Interviewer: The target is the transcriptional regulatory protein LiaR from Actinomycetes: MSPIRVALVDDHPVFRIGMAALLDSLEGVSVVAQAASAAEARAVLGAPEGLDVVVMDLDLGDGSGVELTRDLARDRPDVPVLVMSMHEDDDSVAACLRAGARGYLVKSASPHEVERAVRAVANGELILAPGVAARAVANVLGGSRAAVPFPQLTDREREVLALVAAGLDNTAISRRLSLSTKTVRNYVAGVLAKLSLRDRAAAIVRAREEGLVDDDGSSARAAASR

The starting binder is: GEEAKLRRKTERLKRLAEKLISLAKQAIAEHDDEKEVSGLIDFFLEIPLYEKAKIGPNEGVEKTEKKFLKNYKKLKQMVKEKAEAQ

Designer: All structures and binding outcomes here are computed predictions, not measurements.

Interviewer: What happens with F43R in the binder?

Designer: It ranks far lower. F43, on the binder's second helix, rests against the target's G18, L22 and P111, while the arginine variant has no reliable pose. That nonpolar patch probably offers little compensation for burying a charge.

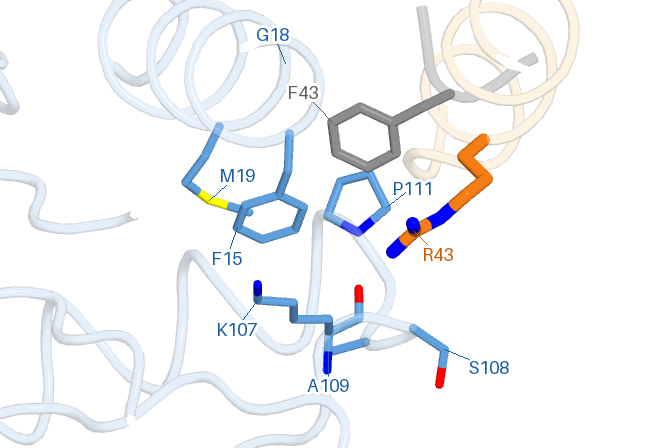
F43R overlaid on the earlier pose, with the old side chain gray, the new one orange, and target residues including G18, M19 and P111 blue. Throughout, dashed lines are the polar contacts of just the one model drawn; the description keeps to bonds found in a majority of the models.

Interviewer: And R12T, on the first helix?

Designer: The calculation strongly disfavors it. R12 donates a hydrogen bond to the backbone of target S25, and with threonine the binder's placement becomes uncertain. The shorter side chain may be unable to span that gap.

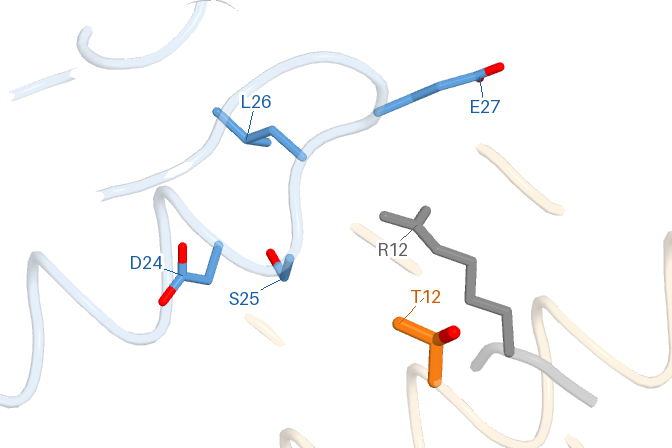
R12T beside target residues D24, S25, L26 and E27.

Interviewer: How does F43G fare?

Designer: It comes out far behind. Glycine removes the ring that covers the target's G18, L22 and P111, and no convincing complex emerges. Since this edit adds no charge, the ring itself seems important, though glycine may also weaken the helix.

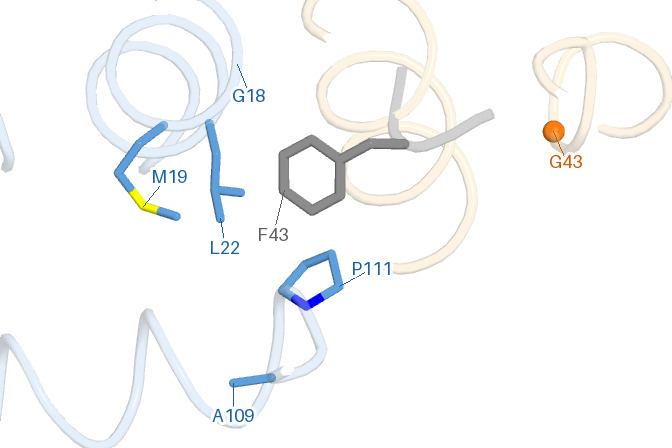
F43G overlaid on the earlier pose, near target G18, L22 and P111.

Interviewer: What about L40S?

Designer: It is expected to reduce affinity. L40, on the second helix, touches target V14 and I17. Serine keeps V14 and hydrogen-bonds to the backbone of target F15, while binder Y50 gains a bond to target H112. Those polar gains apparently cannot replace leucine's hydrophobic contact.

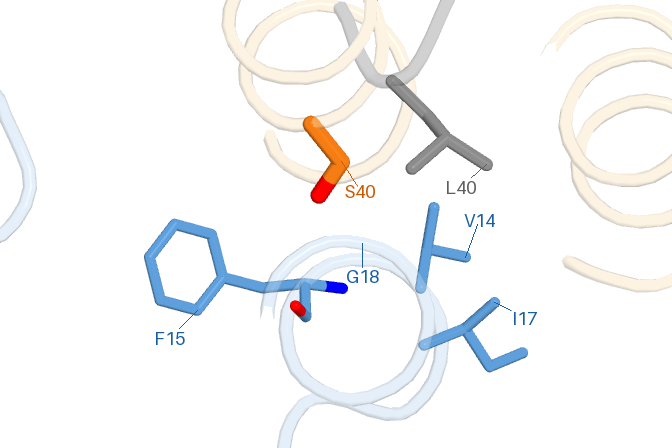
L40S with target residues V14, F15 and I17.

Interviewer: Suppose the variant is L16Y+L20I+L40Y?

Designer: That ranks far below the baseline. On the first helix, L16 leans on target S25 and L20 grazes target A21. The variant cannot be placed reliably. Tyrosine could be too bulky at either leucine site, but the edits cannot be judged separately.

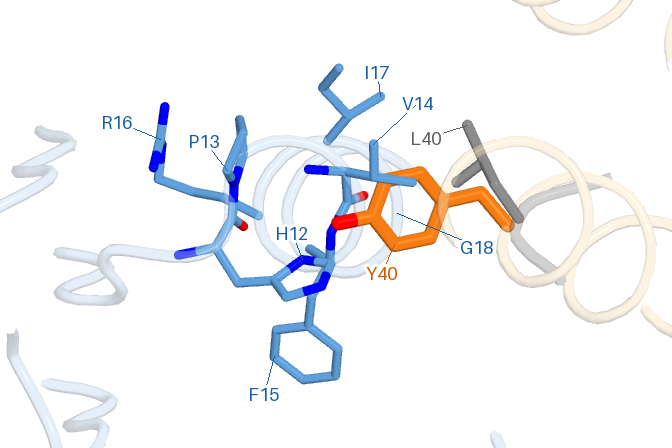
L40Y overlaid on the earlier pose, near target V14, F15 and I17.

Interviewer: Where does R12K+K19H+Y50R land?

Designer: Far behind in the prediction. Y50, on the second helix, lies against target P111, H112 and E115 and hydrogen-bonds to E115, whereas binder K19 only brushes target D24. No dependable pose results, perhaps from losing the ring or R12's backbone bond.

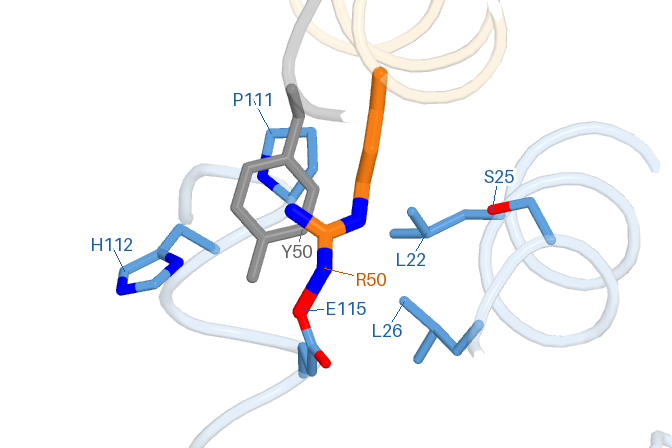
Y50R facing target P111, H112 and E115.

Interviewer: What does K19R+F43I+E46D do?

Designer: It is computed to be highly unfavorable. Binder F43 and E46 both touch target P111 in the baseline, and the variant's binding mode is unresolved. Charge and hydrophobic character are preserved, which suggests that shape and reach matter too.

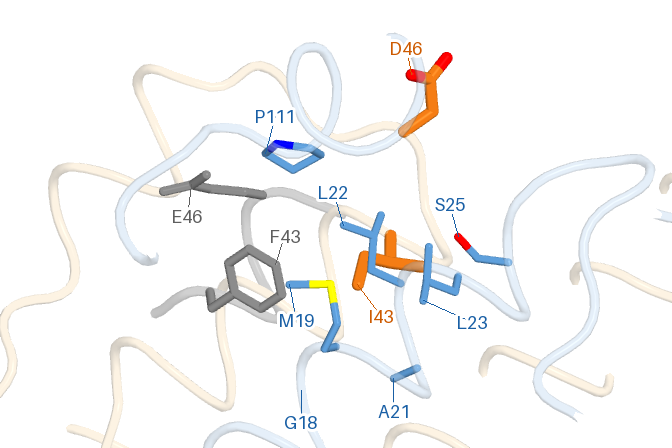
F43I and E46D overlaid on the earlier pose, near target G18, L22 and P111.

Interviewer: And L40M+I47K+Y50H?

Designer: It ranks much lower, so the starting design remains the baseline. I47, on the second helix, meets target L22, a hydrophobic partner poorly suited to lysine. That is one possible cause, but there is no trustworthy pose, and two other contact positions change with it.

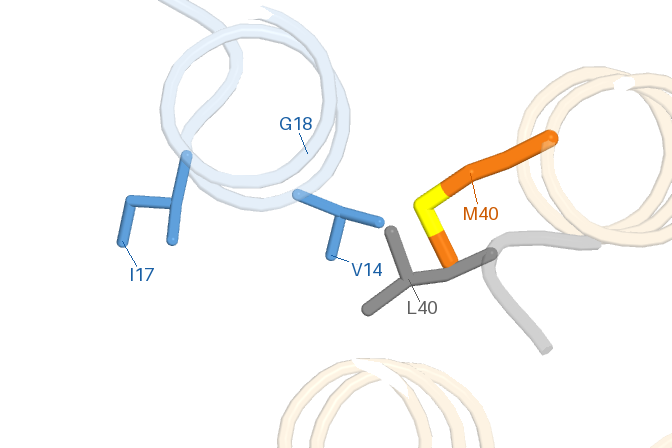
L40M beside target V14, I17 and G18.

Interviewer: How about E51Q alone?

Designer: It comes out ahead and becomes the baseline. E51, on the second helix, sits near target E115, putting two negative charges together. Glutamine is neutral and hydrogen-bonds to both the backbone and side chain of target S25. Relieved repulsion and the new bonds plausibly both contribute.

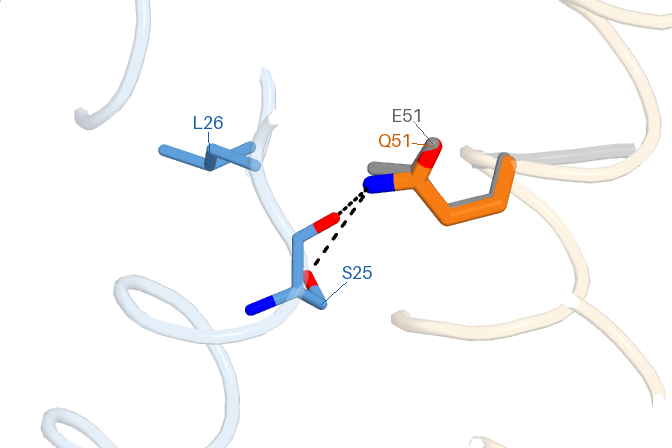
E51Q with target S25 and L26.

Interviewer: On that baseline, what comes of L16F+H31R+F43Y?

Designer: It is heavily disfavored by the calculation. H31, in a binder loop, rests on target P13 and V14. All three replacements are larger, and the complex becomes uncertain. Crowding, or a hydroxyl entering F43's nonpolar site, might be responsible.

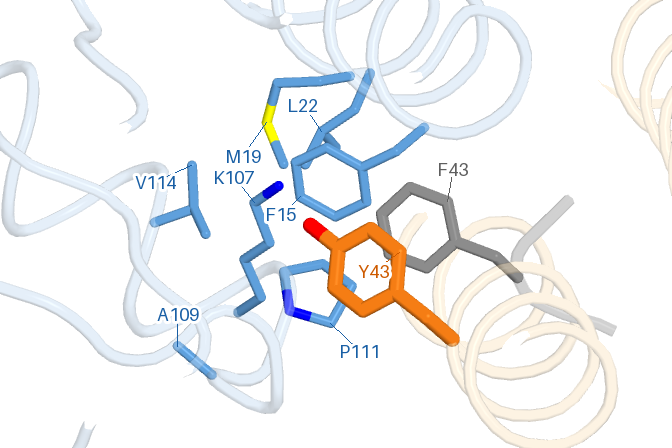
F43Y among target M19, L22, A109 and P111.

Interviewer: What is the prediction for K19Y+H31L+E46T?

Designer: A large drop in expected affinity. Binder L31 keeps target V14 but loses P13, T46 still touches target P111, and Y19 skims target A21. Elsewhere, binder L23 gains target I17 and F43 trades target P111 for M19, while E36 and L40 lose target V14 and I17, respectively. The rearranged packing seems a poorer fit.

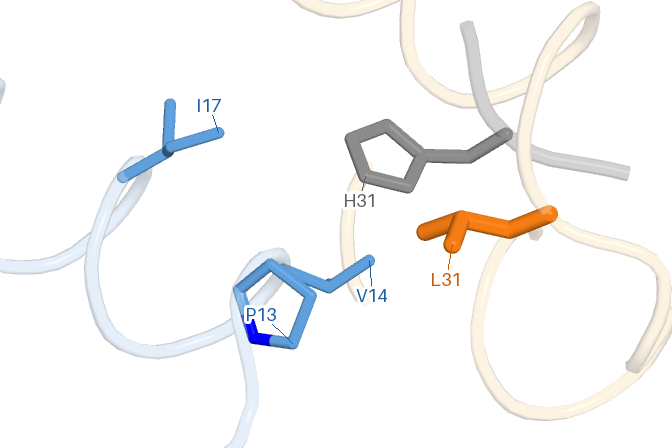
H31L next to target P13, V14 and I17.

Interviewer: How does K9Q+P48F+Y50H compare?

Designer: It ranks far higher, and all three edits join the baseline. H50 still meets target P111 and H112 and hydrogen-bonds to E115, though without tyrosine's packing against E115. Binder Q51 settles against target S25, and R12 regains its bond to that residue's backbone.

Binder positions 9 and 48 make no lasting target contact before or after. Replacing proline, which cannot donate a backbone hydrogen bond, may steady the second helix, but no variant isolates that effect. Y50H also appears in an earlier, disfavored combination.

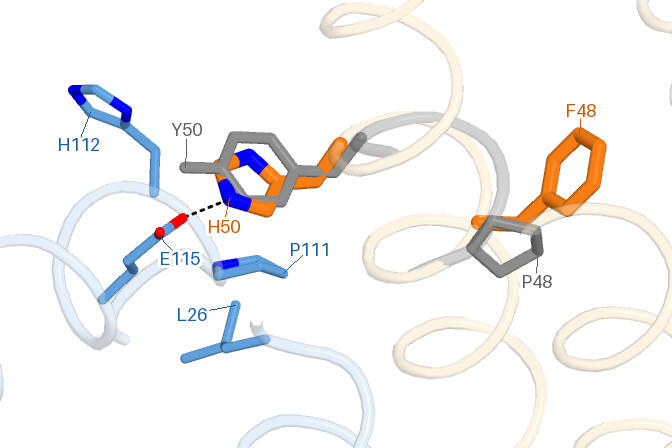
Y50H and P48F, with target L26, P111, H112 and E115.

Interviewer: What follows from F44I+Q51L+K54R?

Designer: It falls far behind the new baseline, in a different pose. Binder F44 rests on target A21, whereas I44 only grazes target V14. L51 touches target A21 but cannot make glutamine's hydrogen bonds. K54's salt bridge to target E115 disappears, and R54 instead contacts target S25 and bonds to its backbone. The original polar pairings may help align the helix.

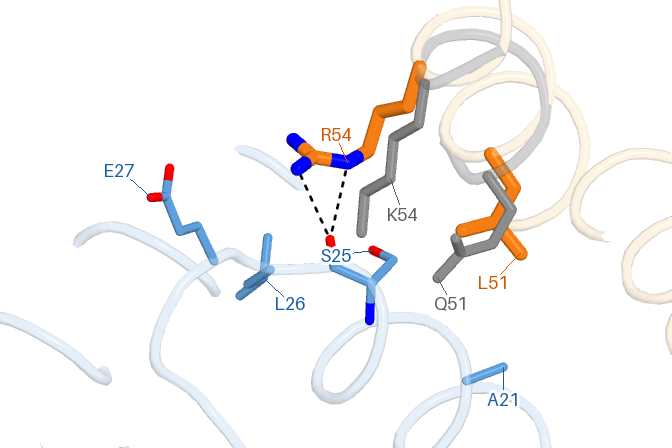
K54R and Q51L near target A21, S25 and E27, with the old binder overlaid on the new pose.

Interviewer: And R12S+L40H+E46V?

Designer: That is computed to be very unfavorable. In the baseline, R12 reaches target S25 and E27, L40 covers target V14 and I17, and E46 meets target P111. The variant has no credible pose, possibly because three separate parts of the interface are disturbed at once.

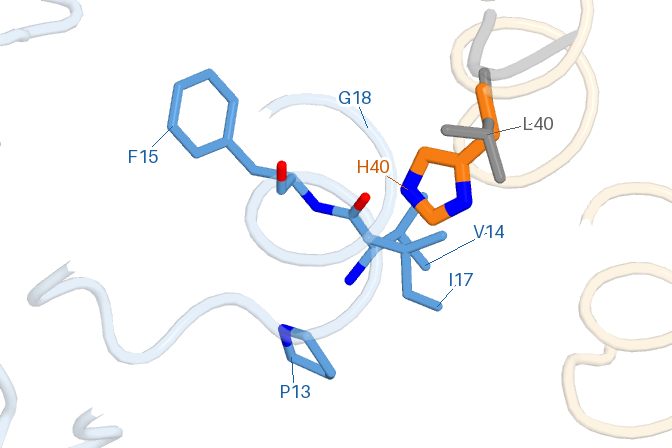
L40H overlaid on the earlier pose, near target V14, F15 and I17.

Interviewer: What about L40F+E46D+H50F?

Designer: It ranks much lower, and the pose shifts. F40 moves to target H12 and F15, while D46 stays on target P111. F50 adds contact with target L22 and L26 but cannot hydrogen-bond to E115. Binder L23 and A27 gain contacts and H31 exchanges target V14 for H12, yet R12's bond and L16's contact with target S25 are lost. Extra hydrophobic contact apparently does not repay those losses.

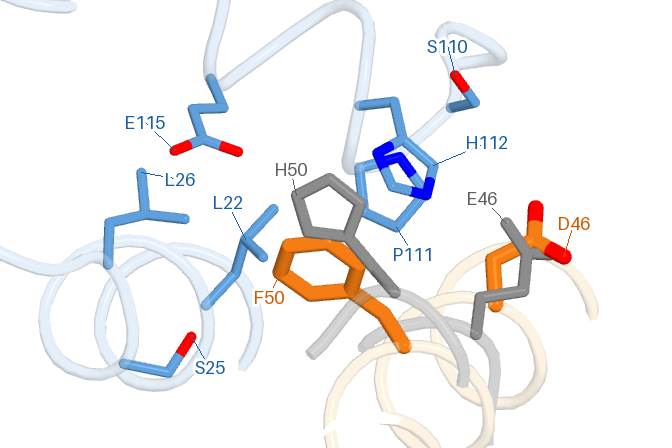
H50F and E46D with target L22, L26, P111 and E115.

Interviewer: How does E36L+F44Y+E46D turn out?

Designer: It is expected to reduce affinity sharply. E36, on the second helix, hydrogen-bonds to target H12, whereas leucine simply touches target V14. Y44 only skims target I17, G18 and A21, and D46 retains target P111. The missing bond and looser contact at A21 are plausible causes.

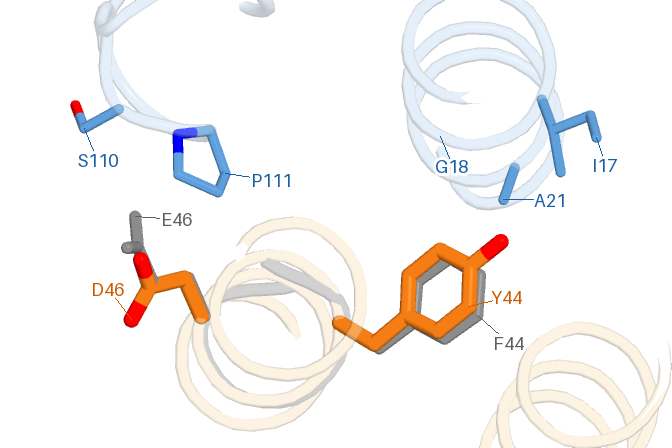
F44Y and E46D with target I17, A21 and P111.

Interviewer: And R12V+H31N+E46M?

Designer: It comes out behind. V12 has no consistent target contact, and N31 loses target P13 and scarcely reaches V14. M46 touches target S110 as well as P111, but that seems insufficient to offset the losses.

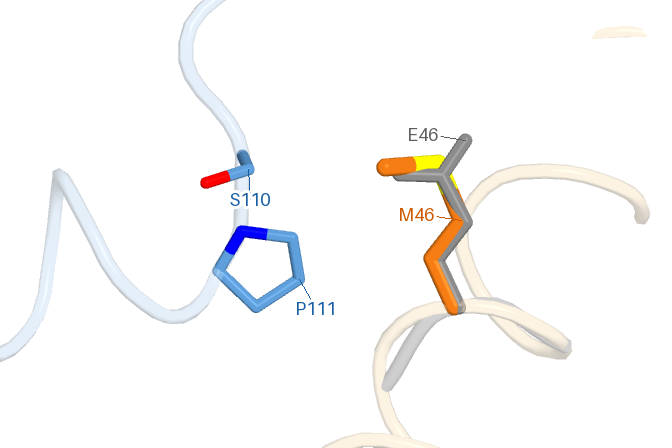
E46M beside target S110 and P111, with the old binder overlaid on the new pose.

Interviewer: Which design ranks highest overall?

Designer: The one carrying K9Q+P48F+Y50H+E51Q, which is far ahead of the start and has a confidently predicted interface: GEEAKLRRQTERLKRLAEKLISLAKQAIAEHDDEKEVSGLIDFFLEIFLHQKAKIGPNEGVEKTEKKFLKNYKKLKQMVKEKAEAQ

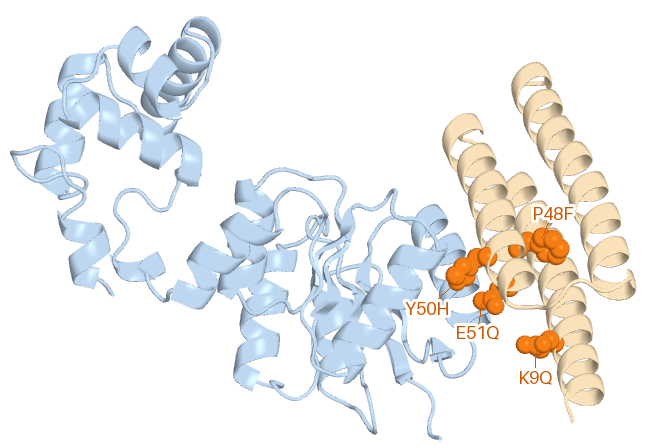
The final complex, with the target pale blue, the binder pale orange, and the side chains changed by K9Q+P48F+Y50H+E51Q as orange spheres.

Interviewer: So what does this target want from a binder?

Designer: The predictions favor a hydrophobic face on the binder's second helix: L40 against target V14 and I17, F43 against target G18, L22 and P111, and F44 and I47 around target A21 and L22. Single edits support leucine at 40 and phenylalanine at 43 most directly.

Around that face, they favor polar side chains with the reach to meet specific partners. Binder R12 and a neutral Q51 bond to target S25, E36 bonds to target H12, and H50 and K54 pair with target E115. Binder L16, H31 and E46 add packing at the edges. A second helix without proline at 48 may help, though that evidence comes from combined edits.

They disfavor arginine or glycine at binder position 43, serine at 40, a short side chain at 12, and a negative charge at 51. Aromatic residues at 40 and aspartate at 46 also deserve caution, although they appear only alongside other edits.